# Nanobody design against a Chloroflexota cytidyltransferase-like protein

The surface covered by the binder, a 114-residue nanobody, spans helices, strands and loops and mixes hydrophobic side chains with charged ones. It belongs to a cytidyltransferase-like domain-containing protein from Chloroflexota, and the sequence shown may be just one domain of it. All structures and outcomes here are model predictions, not experimental results.

Target sequence: MNNLKKLQINKINYLHYDIQLSLNNDITDYSKYLIFPGSFNPIHEGHLKLLKSGMYISDKKPAFEISFKNVDKPDLSLEEISKRINQFKTINELLVTNEATFLGKSILFKGADFLIGGDTLIRLFANKYYNSEMNSNKIIDQFIQLKNFGTKFIVGGRTVDDKFVTVDNVFIPEQIKEMFIGIPRKMFESGISSNKIRSKMKKD

Starting binder sequence: QVQLQESGGGLVQAGGSLRLSCAASGSDISTNNMGWYRQAPGKQREFVAISTRLRNIYAGSVKGRFTISRDNAKNTVYLQMNSLEPEDTAVYYCNVEYGGDEYWGQGTQVTVSA

This is the structural model for those sequences.
Amino acid sequence: MNNLKKLQINKINYLHYDIQLSLNNDITDYSKYLIFPGSFNPIHEGHLKLLKSGMYISDKKPAFEISFKNVDKPDLSLEEISKRINQFKTINELLVTNEATFLGKSILFKGADFLIGGDTLIRLFANKYYNSEMNSNKIIDQFIQLKNFGTKFIVGGRTVDDKFVTVDNVFIPEQIKEMFIGIPRKMFESGISSNKIRSKMKKD
Amino acid sequence: QVQLQESGGGLVQAGGSLRLSCAASGSDISTNNMGWYRQAPGKQREFVAISTRLRNIYAGSVKGRFTISRDNAKNTVYLQMNSLEPEDTAVYYCNVEYGGDEYWGQGTQVTVSA
């Protein structure tokens, strides 16, 4: 039974691939990781730029994350997840899980922070489709648990209808608002990206 | 709306210190990204320092000499500038990101003489 099948049936909890898609079994402490969950179908330059900007503000080691499970979609097949995994060769470290929620991922990768886009922020807190009191309380309770773990969310904004959408202009419940940190717009959107500025200034 | 007012600029000898202040009015900015930029004559505006809720970030040319800080009770951000060099001569601008927009002060002149 290959490792992806073992993960799919919960015989193992996650897989960690290096940049050559070899398994990395040596990591047991994820407190220095910035994890970027996503579908990555396909991965593109916007994802890479967002990750670089998030690394700059968090000063943590990056890893992408993909999961068999999604909140709003059917589970991925072995073939589908294998196809997505192959994109990451020579790109970056990759985590593969069977967890749909940030709480589930945080239990696996205790101490890690998460990188999310502004679209994810909107989906979490502005989506009226999930705006029943019971569903809202369940979501808030999960984030309160993450807050108690010390988990932070690094948020990359998006321009939507000529408005930059970020932590400053999406409603976030006050109990959890402090755990969401916006990437500075000039470091995210400009040609003077935080990586370029940091590299240039370190050589001085 | 947010309005920013810088102060604390002036003339100082090389090796000296200055403390810049940026007072915000119109809204509470205690959780917002706030920063300092500078523009020397004939040059483009360049990044100096930014305060986020996660950490403070500095341009390499000022790291170890400049310190950004906040006083949230006064709705104010500061830039402590030590070991000033003539190359630090510029107009210094405060910036805040609020409500998806960027707000800028009018600037304060810093002149460092040899």

Numbering is sequential along each chain and follows no antibody scheme. In the starting model, CDR2 lies against target Y56 to D59 and E178 to M187. CDR1 hydrogen bonds to target D168 and G182, CDR3 runs along target P184 to K186, and framework aromatics rest on target K186 and M187. Each trial makes one mutation in the incumbent, the best binder so far.

Trial 1. Model output for E102Q in CDR3: impaired binding to the target. The glutamate forms a salt bridge with target K186, whereas glutamine only rests against that lysine. Binder E97 gains a hydrogen bond to the K186 backbone, but binder T52 loses its packing. The missing charge is a likely cause.

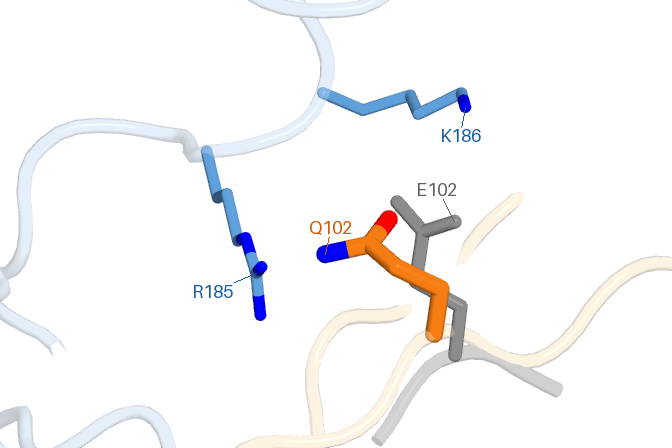
E102Q beside target R185 and K186, with the old side chain gray, the new one orange and target residues blue. Throughout, dashed lines are the polar contacts of just the one model drawn; only those that persist from model to model count as bonds in the text.

Trial 2. Due to R55F in CDR2, the predicted interaction is severely undermined. The arginine hydrogen bonds to the backbone of target Y56 and I57 and lies against target D59. With phenylalanine, the model finds no reliable binding position. A ring with neither charge nor hydrogen bond donors probably suits this polar spot poorly.

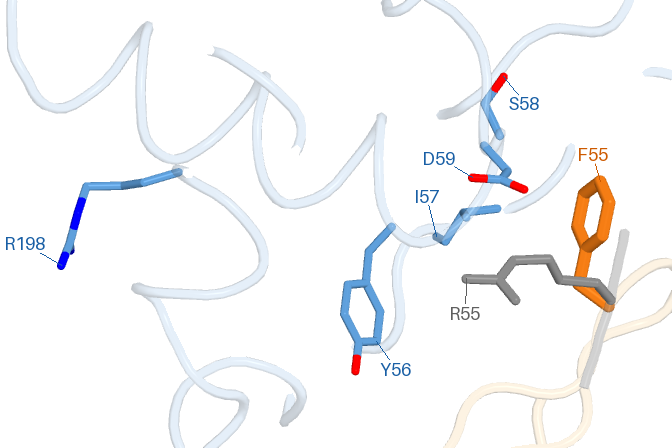
R55F with target Y56, I57, S58 and D59.

Trial 3. The T52E variant, altered in CDR2, is predicted to perform far worse than the incumbent. The threonine sits against target I57 and P184, and the variant cannot be placed with confidence. Burying a longer, charged side chain against these nonpolar residues is presumably costly.

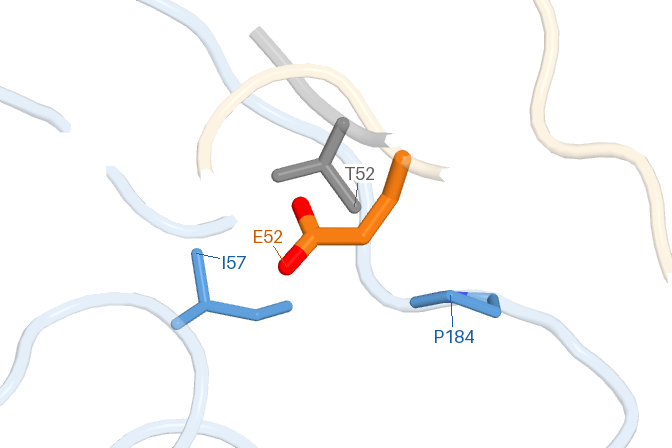
T52E with target I57 and P184.

Trial 4. Model output for G100S in CDR3: weaker binding. Serine keeps the backbone hydrogen bond that glycine makes to target R185, and the only loss is binder T52's contact with target I57. The local contacts do not explain the decline, though the loop may need glycine's flexibility.

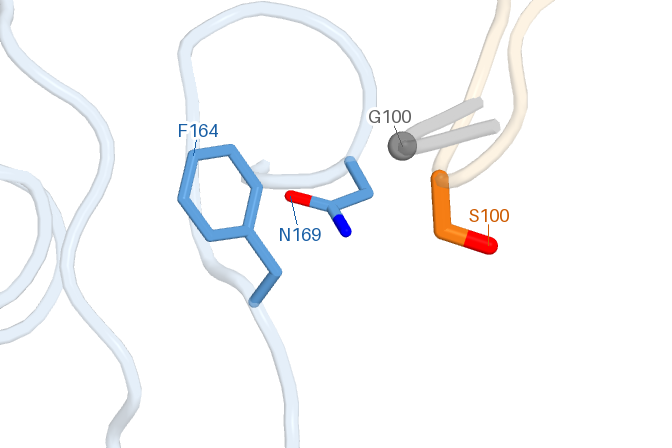
G100S near target F164 and N169.

Trial 5. With G100N, the modelled interaction is undermined. Asparagine hydrogen bonds to target N169, and the backbone bond to target R185 passes to binder G99. Binder E102 stops packing against target K186 and sits near the like charge of target E189, while binder T52 leaves target I57. The side chain seems to force an unfavorable rearrangement.

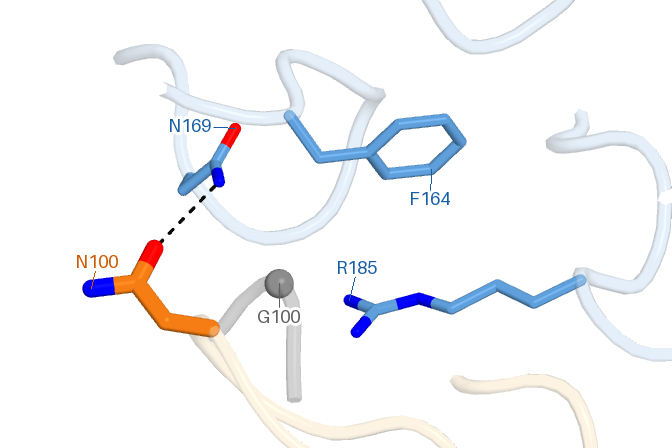
G100N with target F164, N169 and R185.

Trial 6. The G99V variant, also in CDR3, is expected to perform worse than the incumbent. The glycine only grazes target D168 and N169, and the valine variant has no dependable placement. With so little contact to lose, the cause may be a branched residue restricting the loop's shape.

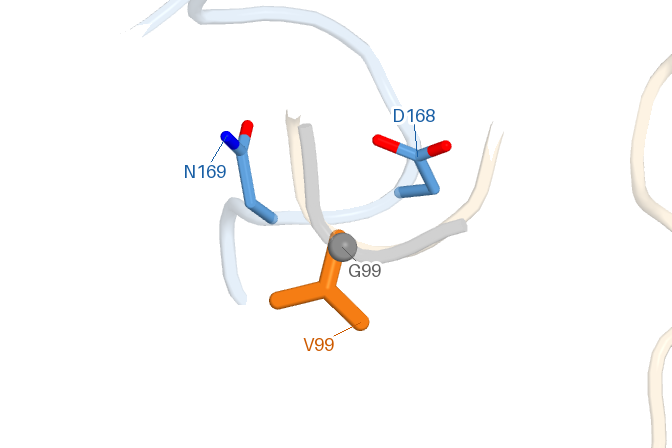
G99V next to target D168 and N169.

Trial 7. Model output for E97H in CDR3: greatly impaired binding. The glutamate lies against target P184 and R185 and hydrogen bonds to the R185 backbone, despite the nearby like charge of target D168. Histidine would remove that repulsion, yet gives no trustworthy complex. Glutamate's fit and hydrogen bond apparently matter more.

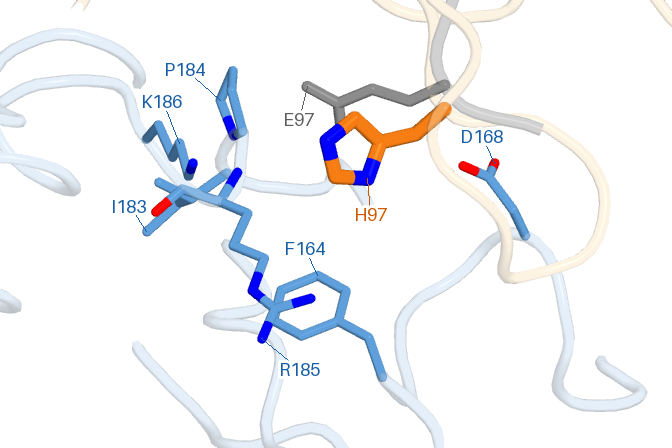
E97H among target D168, P184, R185 and K186.

Trial 8. After I57K in CDR2, the predicted interaction is essentially undisturbed, and the incumbent stays. The binder's isoleucine contacts target Y56, I57 and M187. Lysine keeps the Y56 contact, hydrogen bonds to its backbone and forms a salt bridge with target D59. Binder R55 also pairs with D59 and moves a backbone bond from target Y56 to S58. The polar gains may simply offset the lost hydrophobic packing.

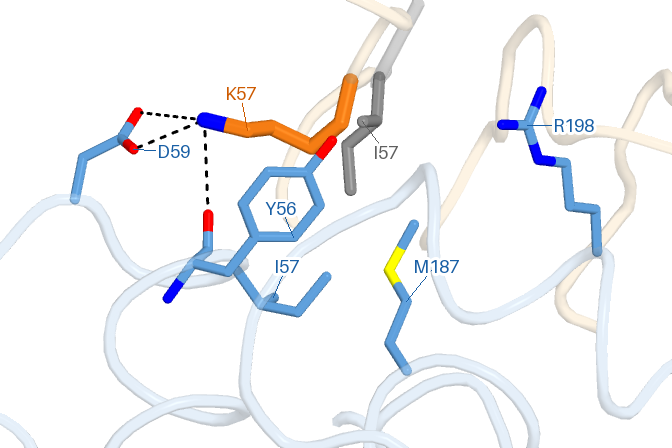
Binder I57K with target Y56, I57, D59 and M187.

Trial 9. The R55K variant is predicted to perform better than the incumbent and replaces it. Where arginine only lies against target D59, lysine forms a salt bridge. It keeps the hydrogen bond to the target Y56 backbone and trades the one to target I57 for packing. The whole binder shifts, and its T52, I57 and E102 lose packing on target I57, Y56 and K186, respectively. The new charge pair plausibly outweighs these losses.

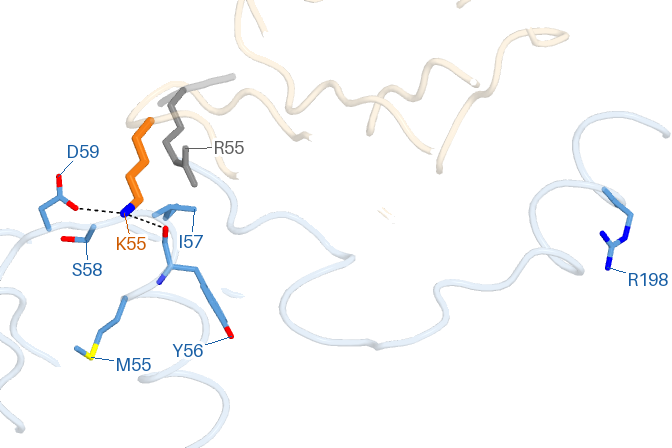
R55K with target Y56, I57, S58 and D59.

Trial 10. Model output for Y98F in CDR3: about the same binding, so the mutation is not kept. The tyrosine hardly reaches target D168. With phenylalanine, the backbone of binder residues 98 to 100 hydrogen bonds to D168, while binder N32 loses its bond to that aspartate and binder E97 is no longer close to it. The hydroxyl appears dispensable.

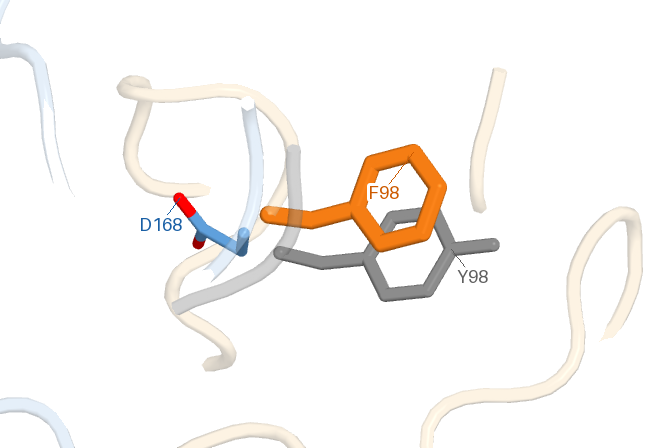
Y98F beside target D168.

Trial 11. Due to N32K in CDR1, the computed interaction is weakened. Lysine replaces asparagine's hydrogen bond to target D168 with a salt bridge, but also approaches the positive target K177. Binder E102 pairs with target K186, and the I57 residues of the two chains part. Repulsion and lost packing may cost more than the salt bridges return.

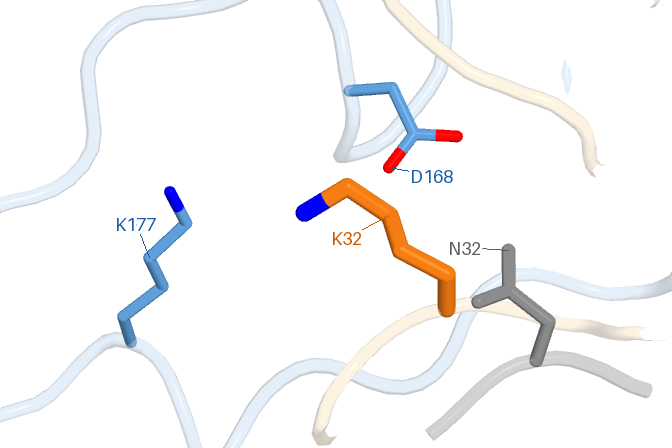
N32K with target D168 and K177.

Trial 12. The T52N variant is predicted to outperform the incumbent and takes its place, retaining K55. At this point the threonine touches only target P184. Asparagine instead rests on target I57 and hydrogen bonds to the target G182 backbone. Binder R53 gains a bond to the target F180 backbone, while binder K55 loses its bond to target Y56. The neutral amide seems to fasten CDR2 to this strand without burying a charge.

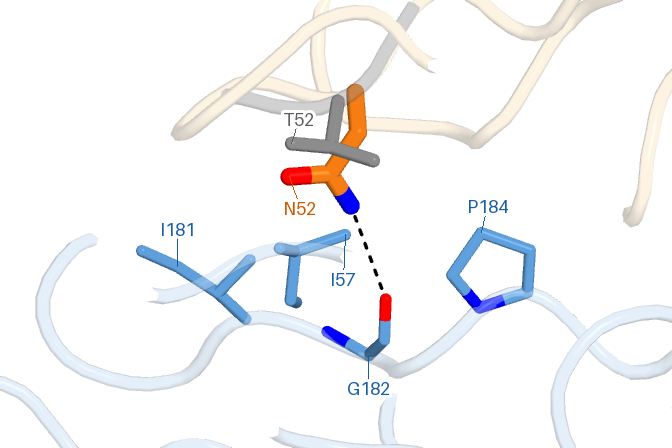
T52N with target I57, I181, G182 and P184.

Trial 13. Model output for G100L: greatly impaired binding. The glycine still bonds through its backbone to target R185, whereas the leucine variant yields no convincing complex. Together with serine and asparagine, this suggests that the loop has little tolerance for a side chain here, least of all a bulky hydrophobic one.

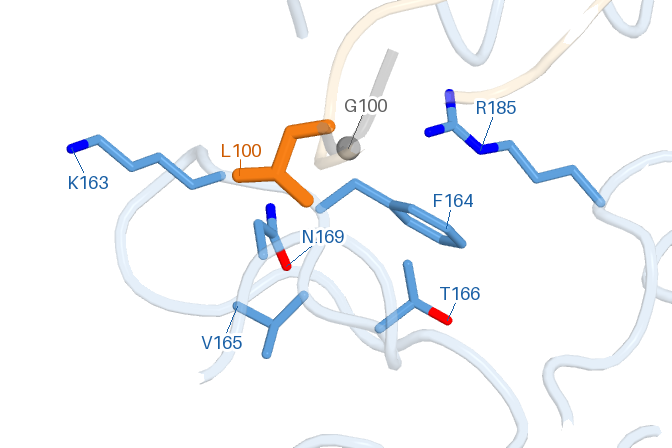
G100L laid onto the incumbent's pose, near target F164, T166, N169 and R185.

Trial 14. With Y98D, the predicted interaction is severely undermined. The tyrosine makes only marginal contact with target D168, yet the model cannot settle on a position for the aspartate variant. Since phenylalanine is tolerated, the ring may support the loop, or the new acid may be repelled by D168.

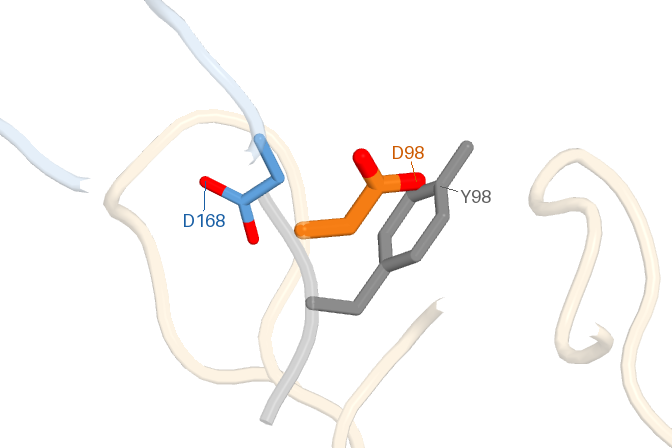
Y98D beside target D168.

Trial 15. The E102L variant is expected to perform far worse than the incumbent. The glutamate now lies against target R185, while leucine only brushes target K186. Binder K55 regains its hydrogen bond to the target Y56 backbone. As with glutamine, removing an acid beside two basic target residues probably hurts, even though this incumbent has no salt bridge there.

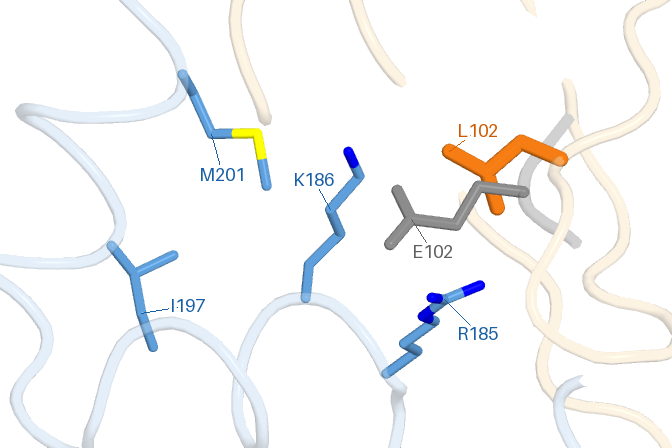
E102L with target R185 and K186.

Trial 16. Model output for L54N in CDR2: weaker binding. The leucine nestles against target K152, I154 and I181. Asparagine keeps the I181 contact and hydrogen bonds to K152 and the target I57 backbone. Binder K55 bonds to target Y56 but leaves target I57, binder R53 loses its bond to target F180, and binder I57 leaves target M187. The new hydrogen bonds apparently cannot replace the hydrophobic fit.

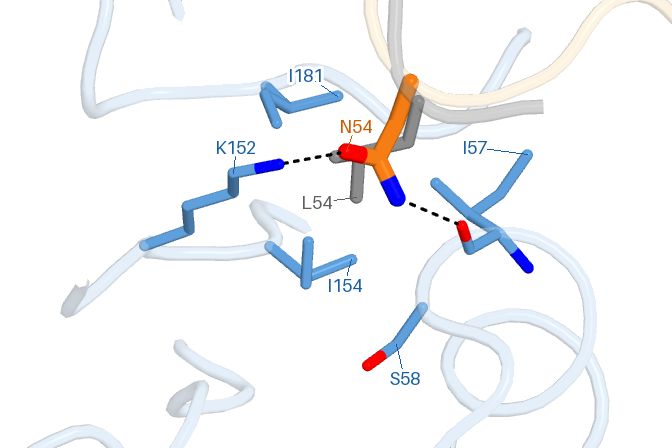
L54N with target I57, K152, I154 and I181.

Trial 17. Due to N52D, the modelled interaction is severely undermined. The asparagine touches target I57 and bonds to the target G182 backbone, while the aspartate variant has no credible placement. Aspartate is nearly the same shape but is charged and cannot donate a hydrogen bond. Taken with T52E, this suggests that the site rejects negative charge.

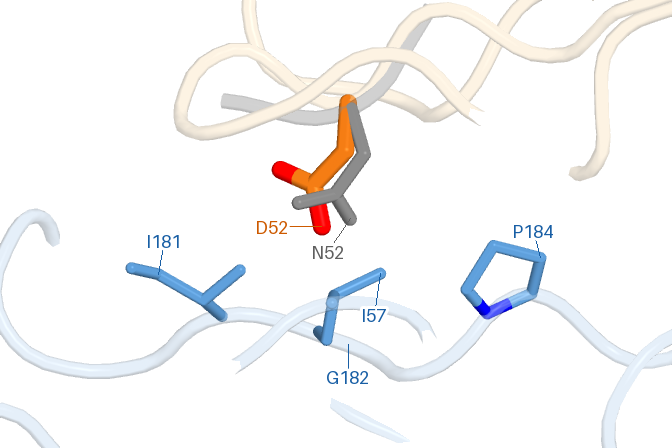
N52D laid onto the incumbent's pose, with target I57, I181, G182 and P184.

The best design overall carries R55K and T52N. It is predicted to bind far better than the starting nanobody, with moderate confidence in the modelled interface.

Final binder sequence: QVQLQESGGGLVQAGGSLRLSCAASGSDISTNNMGWYRQAPGKQREFVAISNRLKNIYAGSVKGRFTISRDNAKNTVYLQMNSLEPEDTAVYYCNVEYGGDEYWGQGTQVTVSA

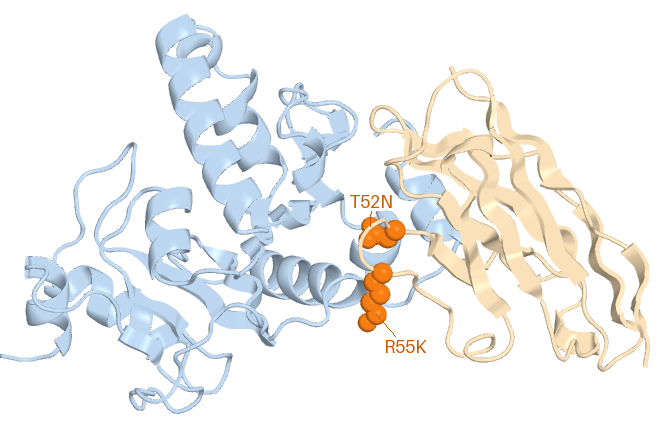
The final complex, with the target pale blue, the binder pale orange and the side chains of N52 and K55 as orange spheres.

## What the predictions favor

In CDR2, the predictions favor a neutral amide at binder position 52 for the target G182 backbone, leucine at 54 against target I154 and I181, and lysine at 55 to pair with target D59. Position 57 accepts isoleucine or lysine. Binder N33, F47, I50 and R53 also contact the target but are untested.

In CDR3, they favor glutamates at 97 and 102 along target P184 to K186, an aromatic ring at 98, and glycines at 99 and 100.

They disfavor acids at binder positions 52 and 98, phenylalanine at 55, asparagine at 54, histidine at 97, lysine at 32 and loss of the charge at 102. An added salt bridge or hydrogen bond does not by itself improve predicted binding, particularly when it costs packing or brings like charges together.